# Side-chain swaps in a minibinder against gamma-glutamylcyclotransferase

Target, gamma-glutamylcyclotransferase: MPSQIGNNVLKCLVFTFAVNACVASDVSTSSEISRNMSAKTMYFAFGSNLLTSRMHVMNPTAVRAGIGKLQDYQLDFVSYSKVWQGFAATVVPKEGSHVWGALWEIPTENIPELDKQEGVQANIYYPITVDVQMPDGKTIQARCYRQVGEVLEVNLQNLPDQRKPTPAYLNTMIEGAVESGLPTDYIEYMKKIPHNGSTVKPNLNFVYPKV

Starting binder, 71 residues: MLTEEQKEEIERIVEEGKRQGKSVQEIYNAVVDELINVLSADQIVEALDVVDGLLSDEELEEYEALIFGSP

Folding the sequences together gives this model.
């Protein structure tokens, strides 16, 4: 400890003697707590959370951190969403396929709220960690959500009418893809996903009635 | 519009799901999976409204607190 203090004093001297104020004050302890509370988790979004206005409902502090490609996965529509009143997006393993998405930087202390938004406690989605390729060639790890349950991969062009996403949901995904700046050919692929033509409105603003 | 037979089928699925300890979402999935090939999108919405009527207020409130969005 004294020899470590000697090194710290040298760092303090190099740090303009202000290091003593840093060491002598609870500011450094508060800064460590703040840094820990400000730790970040990367989140990969491929559905409605491509759109900032959806992402910020439960996670208003989420910050865009670019886009990326999830290799060897494919978009699918597997489980019904009460929010969208239609089938919602997931990703399923599919060799040779890929999914483009937005990367969001989430304060790690806010991951419980993201899990809540994704219905993890209700067994709607569950988190996985995936490798995401960014356009600059970097690969990063990101939190991603898959629907609970195993369902047979479906050729999206041959989805049964009842499994197709609603126009409202699909339009939200496409708006988010445009806002996120996903590749143009991927956005055109998304526009070709068939929808069921339903005019049922989504329940986007759940408010618990005070009864 | 759902038939009485369809409503009875939904009730059976819900009761079996509750007996098996399934979550509300798992019960919705079970109803949708059973009826997906015979109901329109609008009829699926009606079917899940029937499920909601078979849940307690506490079950429904807890579920709705947990389903704010999707990815």
């Amino acid at each position: 400890m004294p020899s470590q203090i000697g090194n710290n004093v040298l760092k303090c001297l190099v740090f303009t003697f202000a290091v003593n104020a840093c060491v002598a004050s609870d500011v450094s302890t508060s800064s460590e707590i703040s840094r820990n509370m400000s730790a970040k988790t990367m989140y990969f979004a491929f559905g409605s959370n491509l759109l900032t206005s959806r992402m910020h409902v439960m996670n208003p502090t989420a910050v865009r951190a670019g886009i990326g490609k999830l290799q060897d996965y494919q978009l699918d529509f597997v489980s019904y969403s009460k929010v969208w009143q239609g089938f919602a997006a997931t990703v399923v393993p599919k060799e040779g396929s890929h999914v483009w998405g937005a990367l969001w930087e989430i304060p790690t202390e806010n991951i419980p709220e993201l899990d809540k938004q994704e219905g993890v406690q209700a067994n709607i989605y569950y988190p996985i960690t995936v490798d995401v390729q960014m356009p600059d060639g970097k690969t990063i790890q990101a939190r991603c959500y898959r629907q609970v349950g195993e369902v047979l991969e479906v050729n999206l062009q041959n989805l049964p009418d009842q499994r197709k996403p609603t126009p409202a949901y699909l339009n939200t995904m496409i708006e988010g893809a445009v806002e996120s700046g996903l590749p143009t050919d991927y956005i055109e692929y998304m526009k070709k996903i068939p929808h069921n033509g339903s005019t049922v409105k989504p329940n986007l603003n759940f408010v618990y009635p005070k009864v | 519009m759902l038939t009485e037979e369809q409503k009875e089928e939904i009730e059976r699925i819900v009761e079996e799901g509750k007996r098996q300890g399934k979550s509300v979402q798992e019960i919705y999935n079970a109803v949708v999976d059973e009826l997906i090939n015979v109901l329109s999108a609008d009829q699926i919405v009606e079917a899940l409204d029937v499920v909601d009527g078979l849940l307690s207020d506490e079950e429904l409130e807890e579920y709705e607190a947990l389903i704010f969005g999707s990815p």

The site was built largely from target loops. In the starting model, binder helices 2 and 3 flanked target Y80 and K82, with helix 2 also reaching F87 and Q162. Helix 4 and the tail lay along target A122, I124 and Y125, ending near F46 and S48. All structures and binding effects described here were computed, not measured.

Each design was made from, and compared with, the best so far, called the working design.

## 1. P71I

P71I left the predicted stability of the complex essentially unchanged and was not kept. The tail's proline had rested against target F46, E118 and Y125, with backbone hydrogen bonds to G47 and S48. Isoleucine retained Y125 and bonded to the Q117 backbone instead, suggesting that the tail could settle in different ways.

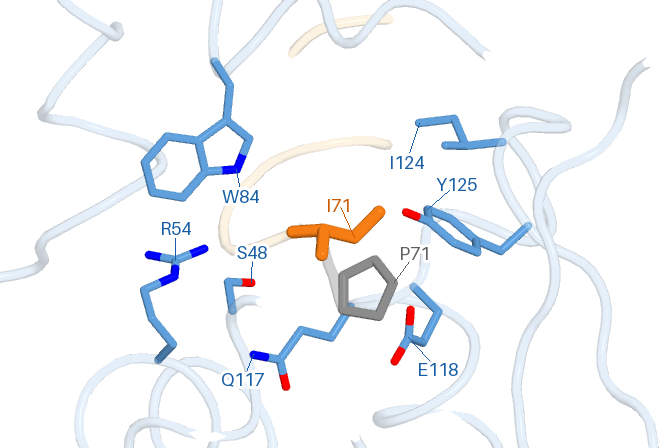
P71I near target Q117 and Y125, with the old binder laid onto the new pose (old side chain gray, new orange, target blue). Dashes in these pictures mark polar contacts in a single prediction; the description keeps to bonds found in a majority of the models.

## 2. L66H

With L66H, the modelled interaction got stronger, and this became the working design. Leucine in helix 4 had touched only target A122. Histidine kept that contact, lay against and hydrogen-bonded to Q121, and gained a backbone bond with G119. A polar ring probably suited this partly polar loop better.

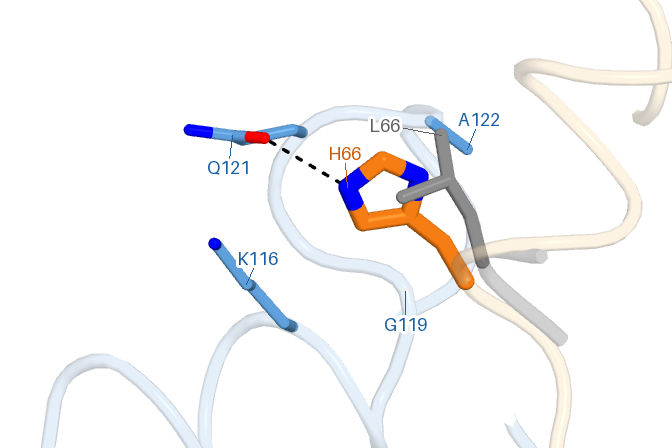
L66H beside target G119, Q121 and A122.

## 3. Q25R

Q25R was predicted to destabilize the complex greatly and was discarded. Glutamine in helix 2 had hydrogen-bonded to the target's Y80 backbone while touching I124. Arginine still touched I124 but bonded to the backbones of N123 and V148, and binder H66 lost target Q121. The longer side chain may have disturbed neighbouring contacts.

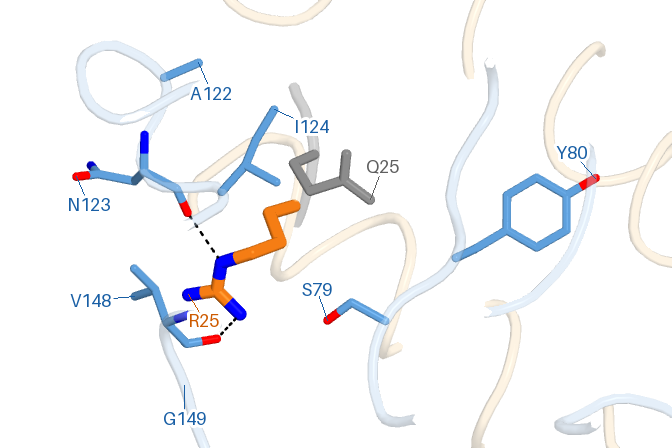
Q25R among target Y80, N123, I124 and V148.

## 4. Y63K

The modelled interaction weakened with Y63K, which was dropped. Tyrosine in helix 4 had leaned on target I124, whereas lysine only grazed it. A flexible, charged side chain was probably a poor partner for this hydrophobic spot.

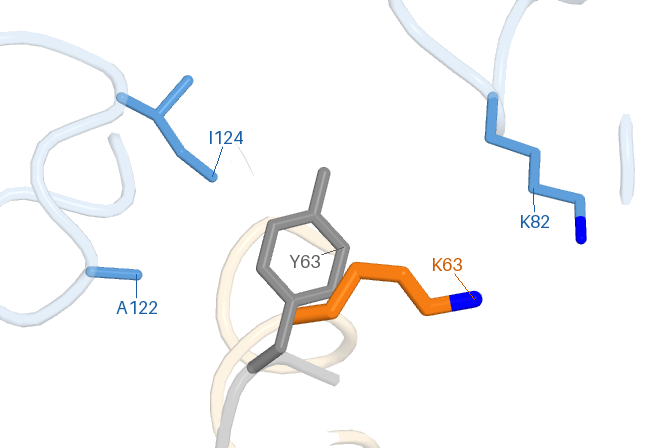
Y63K near target K82 and I124.

## 5. Y28E

Y28E made the modelled interaction much weaker and was rejected. The helix 2 tyrosine had both lain against target K82 and hydrogen-bonded to it. Glutamate formed a salt bridge there instead, while binder H66 lost target Q121. Pairing the charges apparently could not replace the ring's packing.

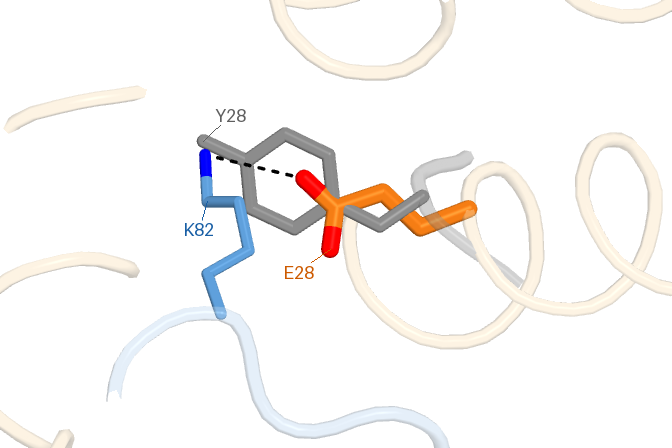
Y28E facing target K82.

## 6. L48D

L48D was predicted to destabilize the complex severely and was set aside. Leucine in helix 3 had nestled against target Y80 and K82; aspartate reached only Y80. Placing a short, charged group in a hydrophobic contact probably carried a cost for shedding water.

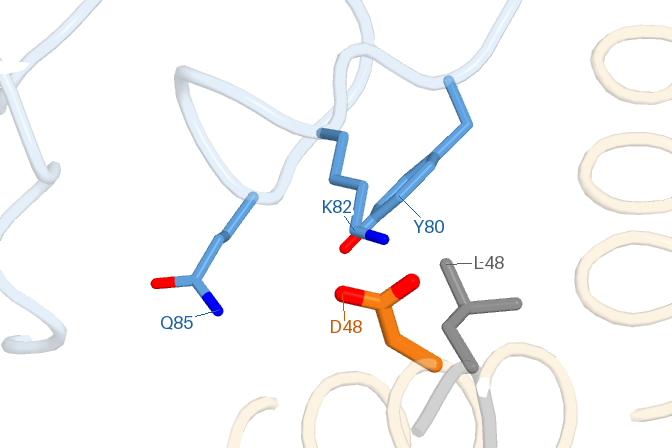
L48D beside target Y80 and K82.

## 7. V32F and I36M

Together, V32F and I36M in helix 2 sharply weakened the modelled interaction, and neither was kept. Phenylalanine met target Y80 and F87, as valine had. Methionine still touched target Q162 but lost the backbone hydrogen bond, and binder I44 and V45 lost target Y80 and Q85, respectively. Crowding was plausible, though the swaps' effects could not be separated.

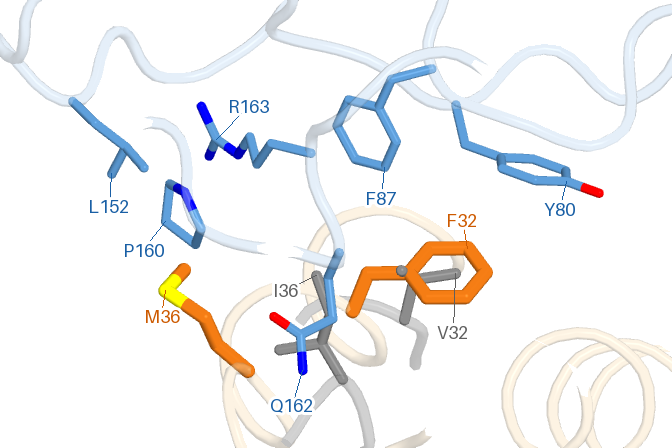
V32F and I36M near target Y80, F87 and Q162.

## 8. D42T

D42T was predicted to destabilize the complex and was not retained. Aspartate in helix 3 had only brushed target V200, and threonine made no lasting contact. The contacts did not explain the loss.

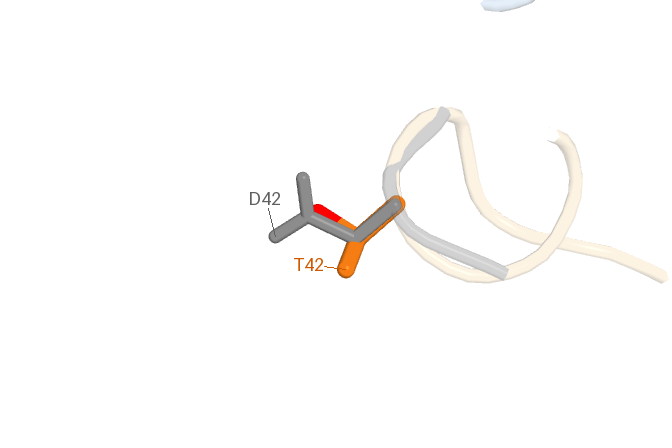
D42T, with the old binder laid onto the new pose and no target residue close enough to draw.

## 9. Q25W

The modelled interaction got weaker with Q25W, so glutamine stayed. Tryptophan lay against target S79 and I124 but gave up the bond to the Y80 backbone. Binder N29 also lost its bond to target S79, and binder Y63 left target I124. As with arginine, bulk seemed to unsettle the neighbours.

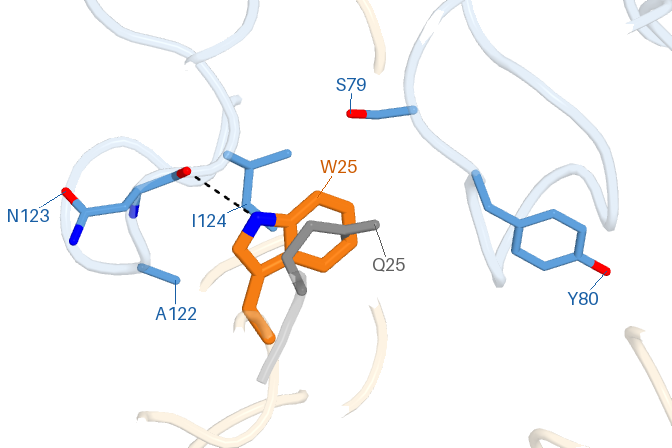
Q25W among target S79, Y80 and I124.

## 10. D42G and G69A

Combining D42G with G69A was predicted to destabilize the complex, and both were discarded. Glycine 42 lost aspartate's faint contact with target V200. In the tail, glycine 69 had skimmed target R54 and V83, whereas alanine met E118, I124 and Y125. Binder H66 lost its backbone bond with target G119. Neither swap could be singled out.

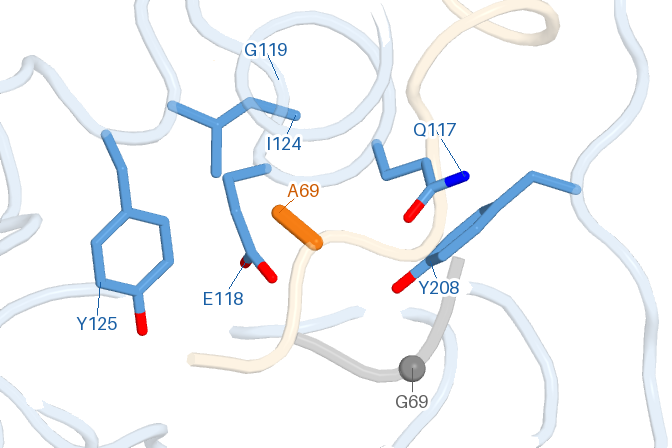
G69A near target E118, I124 and Y125, with the old binder laid onto the new pose.

## 11. I36G and L48M

I36G and L48M together were predicted to stabilize the complex, and both entered the working design. Glycine gave up isoleucine's packing and backbone bond with target Q162, which binder V32 now touched. Methionine preserved leucine's contacts with target Y80 and K82. Less bulk on helix 2 or a more adaptable side chain on helix 3 may have helped; neither was tested alone.

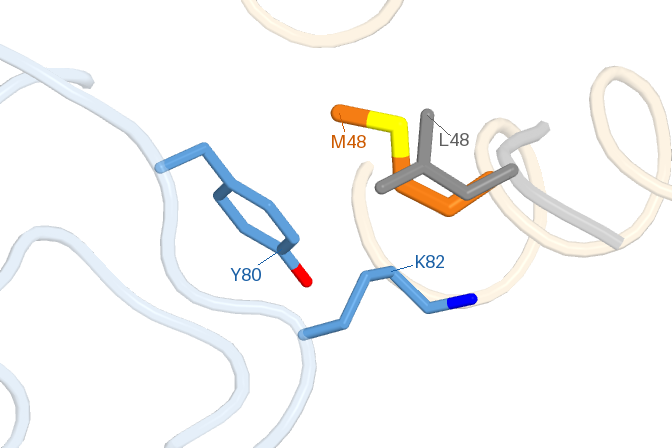
L48M against target Y80 and K82.

## 12. Y28K and S70L

Y28K with S70L weakened the modelled interaction, and the pair was dropped. Lysine lost tyrosine's contact with target K82, possibly through charge repulsion. In the tail, leucine met target W84 and kept the backbone bond to S48, but lost serine's bonds to N49 and Y169 and its contact with Y125. Either swap could have been responsible.

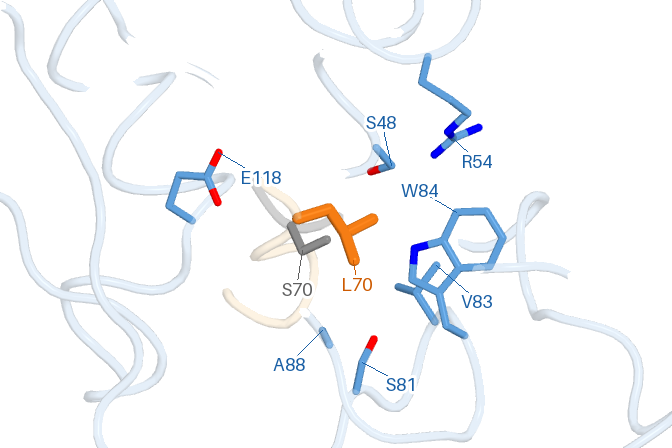
S70L near target S48 and W84.

## 13. V32A

V32A was predicted to stabilize the complex and joined the working design. Valine had touched target Y80, F87 and Q162; alanine kept only F87. However, binder Y28 now reached target Y80, and binder D33 hydrogen-bonded to target Q162. The smaller side chain may have let helix 2 seat better, consistent with the setback in design 7.

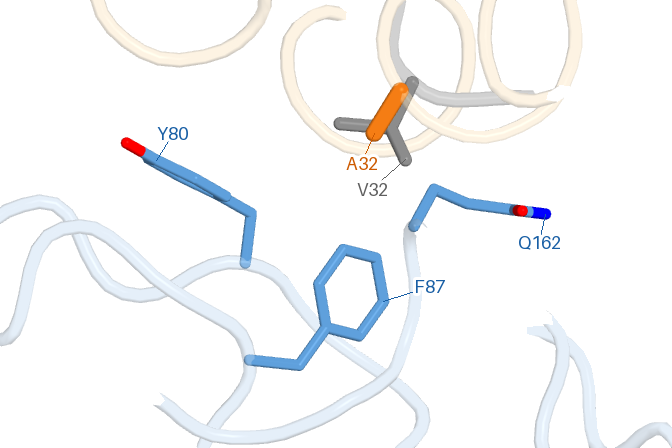
V32A near target Y80, F87 and Q162.

## 14. G36L and E64Q

The modelled interaction became weaker with G36L and E64Q, and neither was carried forward. Where glycine had grazed target Q162, leucine contacted P160 and Q162 and restored the backbone bond, but binder D33 lost its bond to Q162. Glutamine in helix 4 reached target F206, which glutamate had not, while binder F68 left it. The new contacts seemed to displace existing ones, with neither swap isolated.

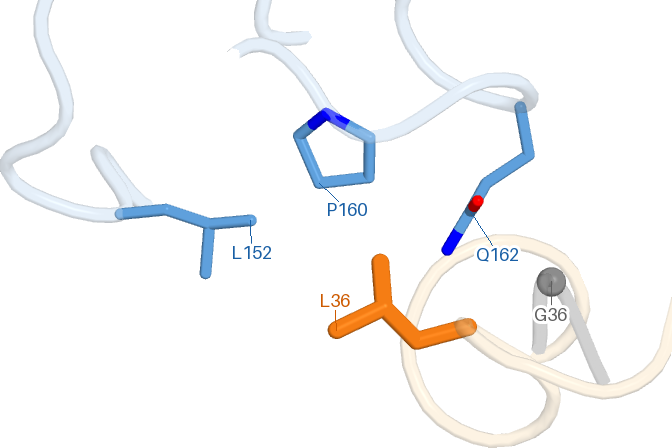
G36L beside target P160 and Q162.

## 15. Q25I and Y63L

Q25I with Y63L made no clear difference to the modelled interaction, so the working design stood. Isoleucine kept target I124 without the bond to Y80. Leucine exchanged target K82 and I124 for Y208, and binder D49 gained a salt bridge with target K82. Gains may have offset losses, and neither original side chain appeared indispensable.

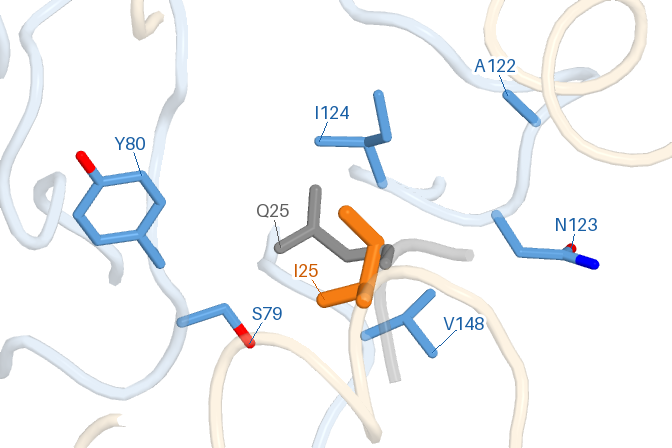
Q25I near target Y80 and I124.

## The final design

The best design was design 13, carrying V32A, I36G, L48M and L66H. It was predicted to form a much more stable complex than the starting binder, with a confidently modelled interface.

Final binder: MLTEEQKEEIERIVEEGKRQGKSVQEIYNAVADELGNVLSADQIVEAMDVVDGLLSDEELEEYEAHIFGSP

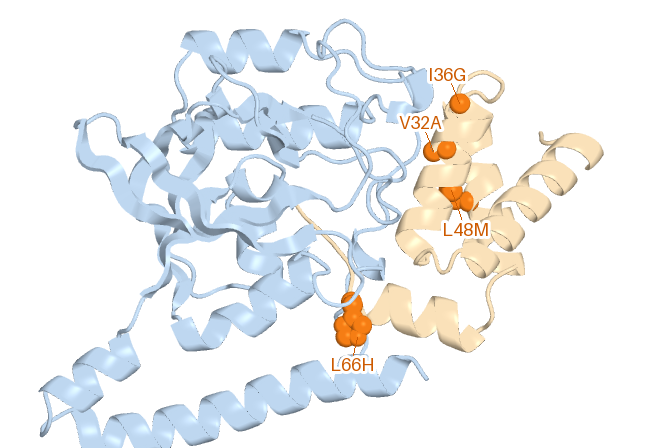
The final complex, with the target pale blue, the binder pale orange and side chains differing from the start as orange spheres.

## What the predictions favor

Target Y80 and K82 formed the centre of the interface. The predictions favored covering them with tyrosine at binder position 28 and a hydrophobic methionine or leucine at 48, with binder I44 against Y80 and binder D52 pairing with K82. Acidic replacements at 28 or 48 were strongly disfavored despite the nearby lysine.

Near target F87 and Q162, small side chains were favored: alanine at binder 32 and, less certainly, glycine at 36. Histidine at 66 suited target Q121 and A122. Around target I124, glutamine at binder 25 and tyrosine at 63 served well, and isoleucine and leucine, respectively, were tolerated together. Binder I67 and F68 covered target F206, while the tail's tip allowed proline or isoleucine.

The predictions argued against arginine or tryptophan at binder 25, lysine at 63, and replacing D42, although that last preference remained unexplained. Added bulk was seldom rewarded, and the gain at 32 came from removing some.